# Mutations in a minibinder against a bacterial cytidyltransferase-like protein

The target is a bacterial cytidyltransferase-like domain-containing protein.

Target sequence: MKGRGPVSLAAVTGRFQPVHAQHLELFALALAEHDHLVVAVTNPDTGARHASTTSAHRHTDEANPFTFYERARLLEAALTGAGLADRATVVPFDLTRPHLWPEYVPRSAVQYVRAYSPWEKDKAGRLEDGGYAVVVLDGDPATKRDASGIRARFADGTWTGLVPPATVPVLTDLLAAR

Starting binder sequence: SEQLLADLADLQEILDLLEANRDRPVTVRGKKPRSASERMKKAYDFVKAKYDKLYAEIEEEAKQ

Predicted starting complex, target first:
């Protein structure tokens, strides 16, 4: 087995509430450089949600309407629509439990973070402290697509143009079940 | 098909985002920030190949 090179891994961490085109852009950017992508879904359960000094909102029930299972379904649809699904694996990833991180994302993975705010820069630093190589891509706060803006349109049904087309049937089903 | 056209539109949006971010800095930890242009071109070409393949599939389907 030592005669084969290892699979080159990338990872992207995020809440994906829900996934949208700026996430897919980052996935594609990582997969242009790596053999496989681990999509690491943060706040995977209620035990993982805590306020931080750099964010007052990411831990709240309002910011986390979808379970890990629901987000995984949406991510798999989005990845399929972008032709990336055969090179990606979706896993839970609790940012508050760094001793467990290698069980979900091997330490050999290169973490990709688009930094729009101090929170993402803090996340990049914590991932580096956890033993990951980190690629930080500068993000423009003015053009950030905010998943909260998508969620605000669920009630009036005007959300369908704001999400990847492949996720529309899945998201329609998830919203109808509520 | 409507699904293939929707997928093509999704790939086009990804291409537009990659182009919009072409010149934004990239930092690899422990190194100085560098222009992202070469990395972004590689990503753009990667997605463009998927787009072109899908476009060709749509055109071939239309001949039938």
């Amino acid at each position: 087995m030592k005669g084969r090179g290892p699979v080159s891994l990338a990872a992207v961490t995020g809440r994906f509430q829900p996934v949208h085109a700026q996430h897919l852009e980052l996935f594609a950017l990582a997969l242009a450089e790596h053999d496989h992508l681990v999509v690491a879904v943060t706040n995977p359960d209620t035990g993982a949600r805590h306020a931080s000094t750099t964010s007052a909102h990411r831990h709240t029930d309002e910011a986390n309407p979808f379970t890990f299972y629901e987000r995984a379904r949406l991510l798999e649809a989005a990845l399929t629509g972008a032709g990336l699904a055969d090179r990606a694996t979706v896993v839970p990833f609790d940012l508050t439990r760094p001793h467990l991180w290698p069980e979900y994302v091997p330490r050999s993975a290169v973490q990709y973070v688009r930094a729009y705010s101090p929170w993402e820069k803090d996340k990049a630093g914590r991932l580096e402290d956890g033993g990951y190589a980190v690629v930080v891509l500068d993000g423009d706060p003015a053009t950030k697509r905010d998943a909260s803006g998508i969620r605000a349109r669920f009630a009036d049904g005007t959300w369908t143009g704001l999400v990847p087309p492949a996720t529309v049937p899945v998201l329609t089903d998830l919203l109808a079940a509520r | 098909s409507e699904q293939l056209l929707a997928d093509l539109a999704d790939l086009q949006e990804i291409l537009d985002l990659l182009e919009a971010n072409r010149d934004r800095p990239v930092t690899v930890r422990g190194k100085k920030p560098r222009s992202a242009s070469e990395r972004m071109k590689k990503a753009y070409d990667f997605v463009k190949a998927k787009y072109d393949k899908l476009y060709a599939e749509i055109e071939e389907e239309a001949k039938q």

All structures and binding effects described here are computational predictions, not experimental measurements.

(1) The first variant carries A43→V in the binder's second helix. Judged against the starting design, its predicted hold on the target is far looser. A43 rests on target L29; valine keeps that contact and adds target A32, while binder K42 loses its own contact with A32. A β-branched side chain, generally less suited to a helix, may disturb how this segment sits. The starting design remains the incumbent.

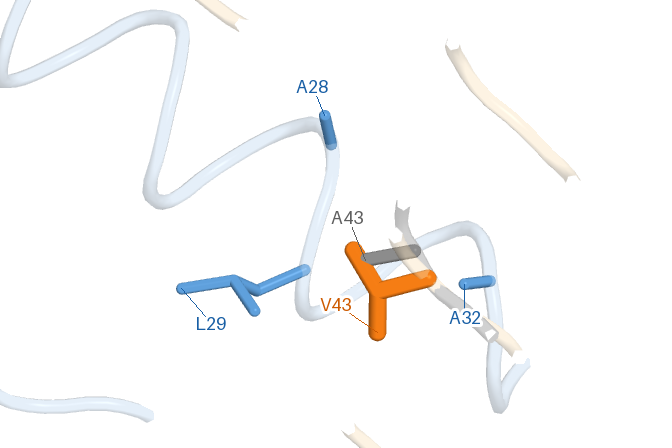
A43→V beside target A28, L29 and A32, with the old side chain in gray, the new one in orange and target residues in blue. Each close-up shows one of several predicted models, with close polar atoms joined by dashes; a bond that most other predictions lack is treated as absent in the text.

(2) After K50→E, further along the second helix, predicted binding is sharply reduced. K50 hydrogen-bonds to the backbone of target G83 and lies against target L84, whereas glutamate finds no lasting partner. A carboxylate cannot donate a hydrogen bond to a backbone carbonyl, which probably leaves this part of the helix unanchored.

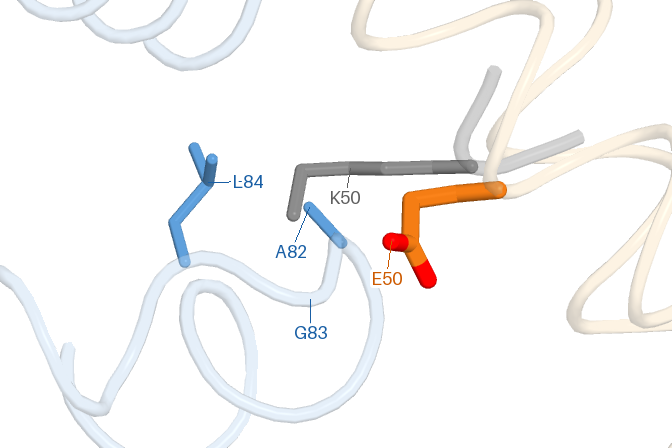
K50→E beside target A82, G83 and L84.

(3) The variant combining R24→H, V26→W and R39→N is predicted to be a far worse binder than the incumbent. In the loop, H24 keeps the hydrogen bond to the backbone of target D138 but loses the salt bridge. On the strand, W26 adds target L29 and V135 to the existing L137 contact, while N39 in the second helix gives up target L29. No single mutation can be blamed.

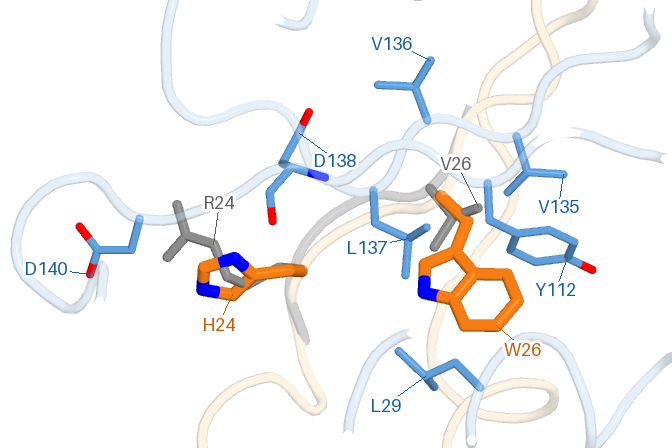
V26→W and R24→H with target L29, Y112, V135 to D138, and D140.

(4) F46→K, in the second helix, sends predicted affinity steeply down. The phenylalanine ring spans target A28, L31, A32, L84 and R87. Lysine retains only A32, adding a hydrogen bond to its backbone, and brings a positive charge close to target R87. Lost nonpolar packing and charge repulsion are both likely costs.

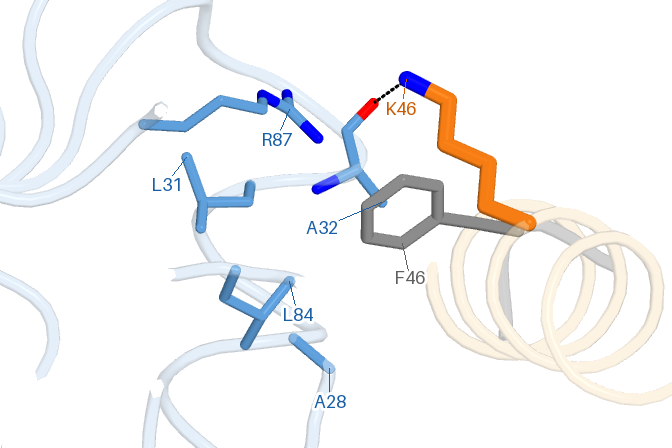
F46→K among target A28, L31, A32, L84 and R87.

(5) With K50→N, the binder's modelled hold on the target loosens. Asparagine only grazes target A82 and G83, losing lysine's hydrogen bond and its packing against target L84. The amide can donate a hydrogen bond but is probably too short to deliver it here.

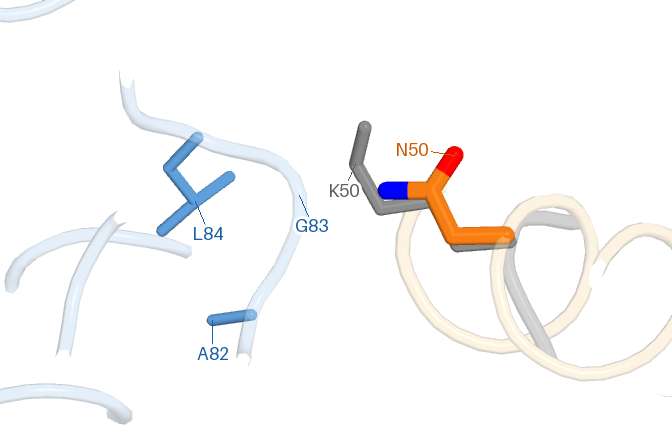
K50→N beside target A82, G83 and L84.

(6) Compared with the incumbent, the L18→A variant has a looser predicted hold. L18, in the first helix, lies against target E25, which alanine scarcely reaches. This suggests that leucine supplies useful packing even though its partner is a charged residue.

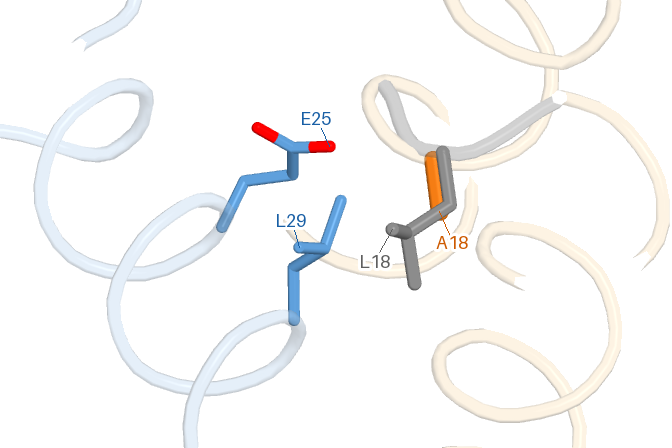
L18→A beside target E25 and L29.

(7) After A43→L, computed binding is greatly reduced. Alanine sits against target L29, but the leucine variant cannot be placed reliably on the target, so its contacts offer no explanation. Together with the valine result, this suggests that extra bulk is hard to accommodate here.

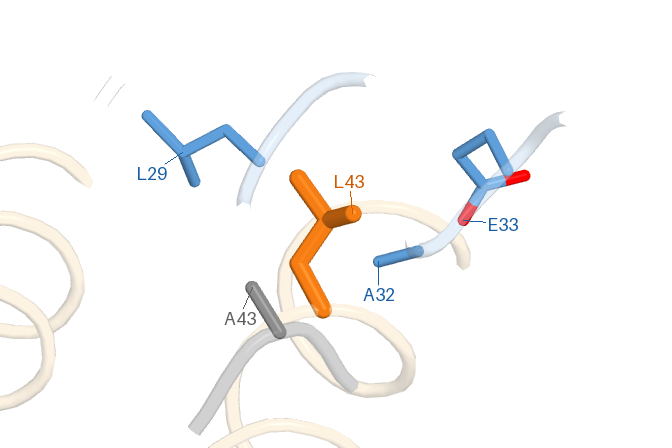
A43→L with target L29, A32 and E33.

(8) The D10→Q variant is predicted to be a far better binder than the incumbent. In the first helix, D10 touches only target P165, while glutamine also reaches target L24 and P164. A longer, uncharged side chain plausibly suits this nonpolar patch better than a carboxylate, which is costly to remove from water. The variant becomes the incumbent.

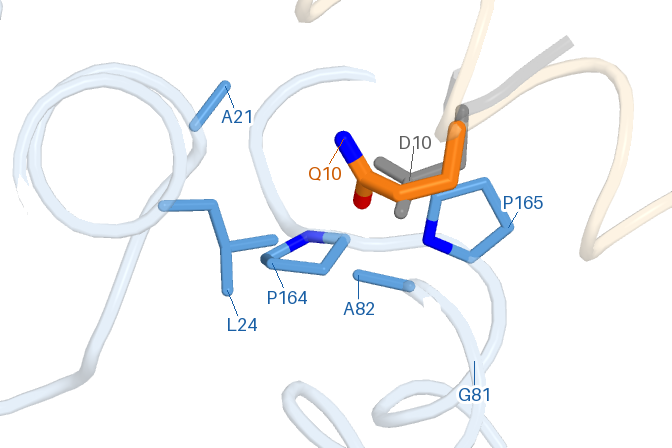
D10→Q with nearby target residues, including L24, P164 and P165.

(9) D7→N, a turn earlier in the same helix, leaves predicted affinity about level. Both side chains rest on target G81, so the charge appears dispensable. Binder Q10 gains hydrogen bonds to the backbone of target A78 and A166 without evident benefit, and the incumbent keeps D7.

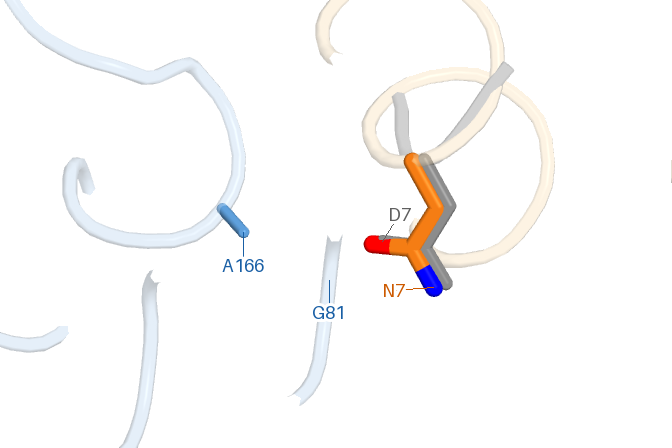
D7→N beside target G81 and A166.

(10) With K50→N, now on the design carrying Q10, the predicted hold again loosens. Asparagine merely brushes target A82, G83 and L84, the G83 hydrogen bond disappears, and binder F46 loses contact with target R87. The repeat supports the inference that lysine's reach matters.

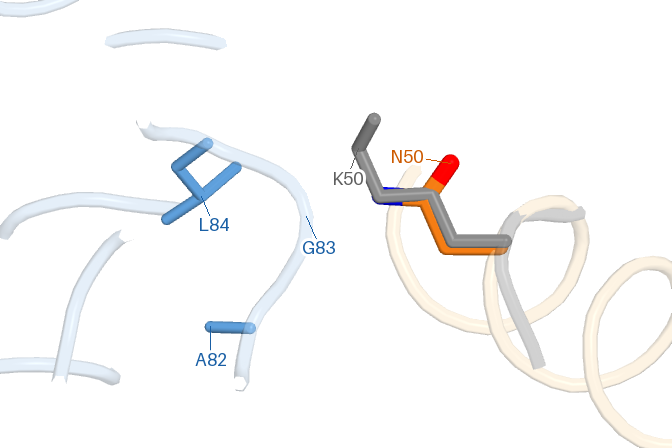
K50→N with target A82, G83 and L84.

(11) Judged against the incumbent, the variant with A6→L, P25→N and G30→Y has a looser modelled hold. L6 packs against target P165 and P169, where alanine only skimmed P165. N25 keeps the strand's backbone hydrogen bond with target D138 but loses proline's packing there, and Y30, like glycine, hardly meets target E128. Losing the distinctive backbone preferences of proline or glycine may be costly, but the effects are not separated.

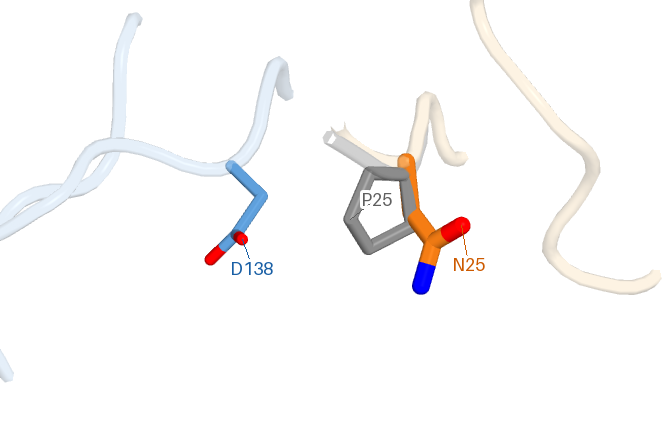
P25→N beside target D138.

(12) After R29→Y, in the loop following the binder's strand, predicted binding is strongly reduced. Arginine forms a salt bridge with target E128. Tyrosine lies against target A124, E128 and V134 and preserves the backbone hydrogen bond with V134. The added packing may fail to repay the lost salt bridge, at least in this background.

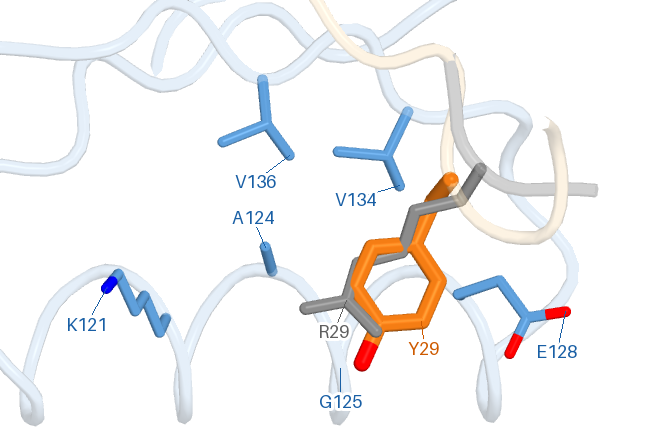
R29→Y with target K121, A124, G125, E128, V134 and V136.

(13) The M40→Y variant is computed to be a better binder than the incumbent. Tyrosine preserves methionine's packing from the second helix onto target L29 and adds a hydrogen bond to target R114. A ring tipped with a hydroxyl seems suited to this nonpolar spot with a polar edge. Binder Q10 also gains hydrogen bonds to the backbone of target A78 and A166. Y40 is carried forward with Q10.

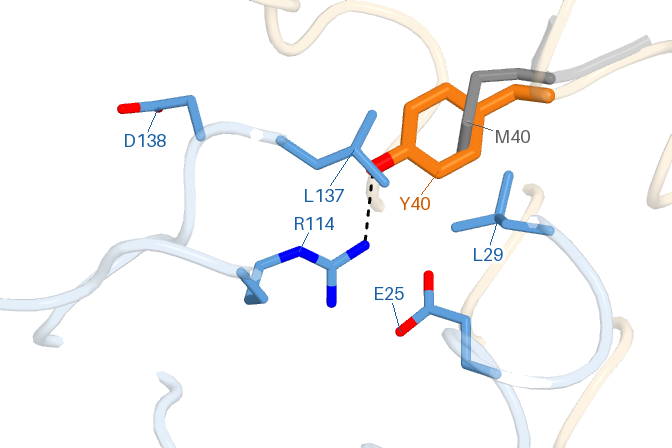
M40→Y with target E25, L29, R114, L137 and D138.

(14) Together, R29→Y, R39→M and Y40→R bring predicted affinity down. Y29 trades the salt bridge with target E128 for packing on target A124, E128, V134 and V136 and a backbone hydrogen bond with V134. M39 settles on target V135, which arginine only grazed. R40 loses the hydrogen bond to target R114 and most contact with target L29, a plausible cost that this variant does not isolate.

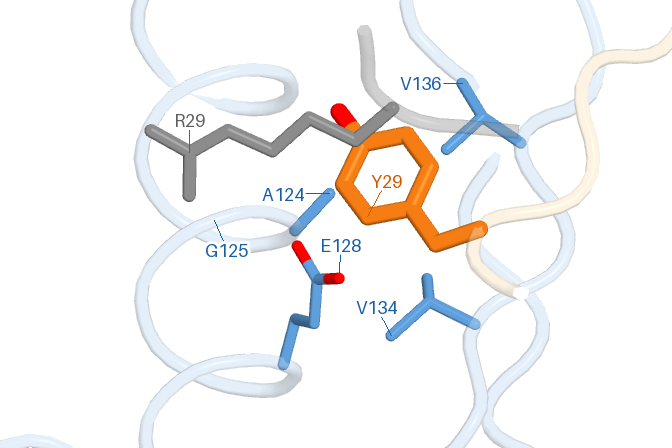
R29→Y, with the old binder laid onto the new pose, near target A124, G125, E128, V134 and V136.

(15) With K42→W, A43→Y and K50→P, all in the second helix, the expected hold loosens. W42 loses the salt bridge with target E33 but hydrogen-bonds to the backbone of target A32. Y43 keeps target L29, adds A32 and hydrogen-bonds to E33, so a large residue can be placed here in this context. P50 abandons target G83 and L84 and may distort the helix, while binder Y40 loses target L29. The individual contributions remain unresolved.

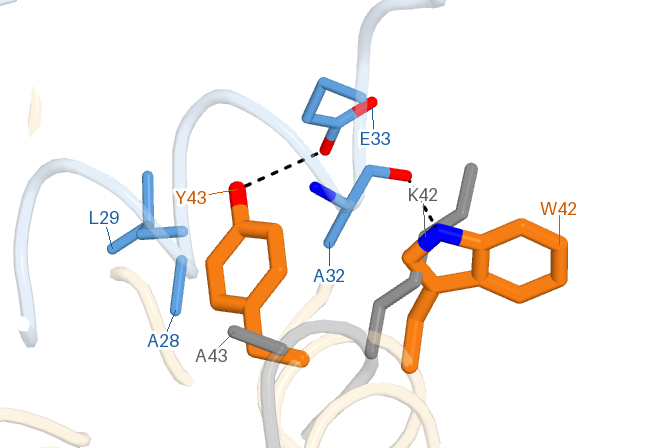
A43→Y and K42→W beside target A28, L29, A32 and E33.

(16) Relative to the incumbent, the L17→A variant's predicted hold is looser. From the first helix, leucine covers target A21, Q22 and E25, and alanine retains only E25. Binder E13 also shifts toward target P165, losing target A21 and its salt bridge with target R145. Leucine may therefore both pack and help position its neighbor.

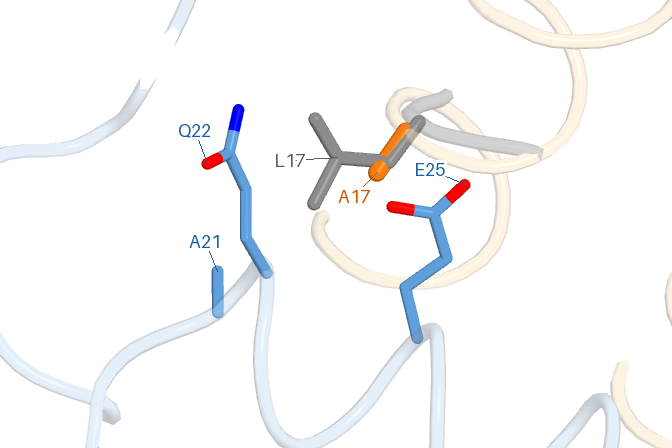
L17→A beside target A21, Q22 and E25.

(17) After D7→N, R29→Y and A36→G, predicted binding is improved. N7 stays on target G81, and G36, in the second helix, loses alanine's faint contact with target L137. Y29 exchanges the salt bridge with target E128 for packing on target A124, G125, E128 and V134, plus a backbone hydrogen bond with V134. On an earlier incumbent, D7→N alone is about neutral and R29→Y alone is far worse, and the contacts do not explain the reversal. G36 or the presence of Y40 might let the loop settle differently, but neither is isolated. All three mutations enter the incumbent.

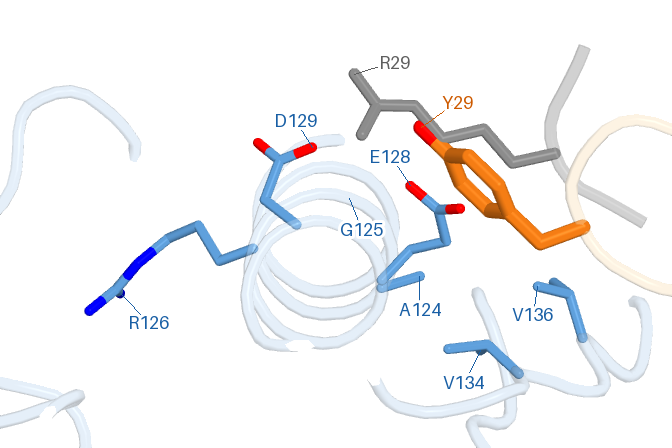
R29→Y with nearby target residues, including A124, G125, E128 and V134.

(18) The L17→V variant is predicted to be about as good a binder as the incumbent. Valine gives up target A21 but keeps Q22 and E25, and binder E13 retains its salt bridge. Given the alanine result, a medium-sized nonpolar side chain appears sufficient. The incumbent keeps L17.

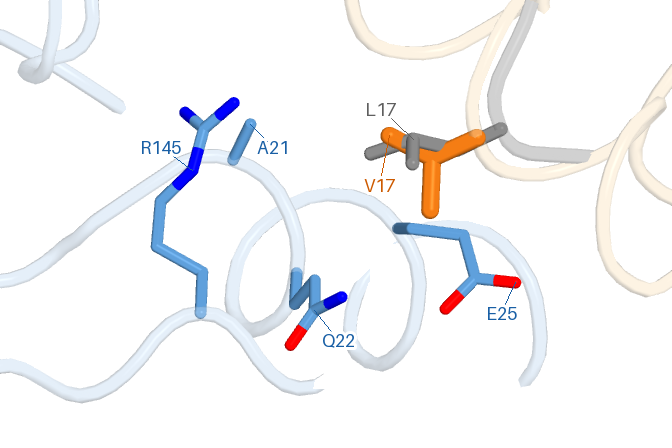
L17→V beside target A21, Q22, E25 and R145.

The best design overall is variant 17, which carries D7→N, D10→Q, R29→Y, A36→G and M40→Y. It is predicted to bind far better than the starting design, and its interface is modelled with confidence.

Final binder sequence: SEQLLANLAQLQEILDLLEANRDRPVTVYGKKPRSGSERYKKAYDFVKAKYDKLYAEIEEEAKQ

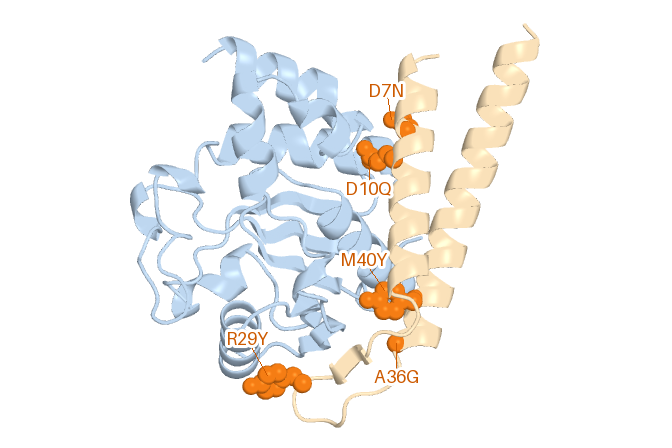
The final complex, with the target in pale blue, the binder in pale orange and side chains that differ from the start as orange spheres.

Against this target, the predictions favor two helices that combine nonpolar packing with well-placed polar groups. In the first helix, binder position 10 does best with neutral glutamine rather than aspartate against target L24, P164 and P165. Position 17 takes leucine or valine and position 18 favors leucine, while alanine appears too small at either. In the second helix, the preferred residues are tyrosine at 40 to link target L29 and R114, alanine at 43, phenylalanine at 46 for the patch around target L31 and L84, and lysine at 50 to reach the backbone of target G83.

Between the helices, binder residues 25, 27 and 29 pair through their backbones with target D138, V136 and V134. Salt bridges from binder E13, R24 and K42 to target R145, D138 and E33 persist, although none is tested alone. The predictions argue against valine or leucine at 43, lysine at 46, and short or acidic side chains at 50. They favor tyrosine at 29 only in the combination that includes N7, G36 and Y40.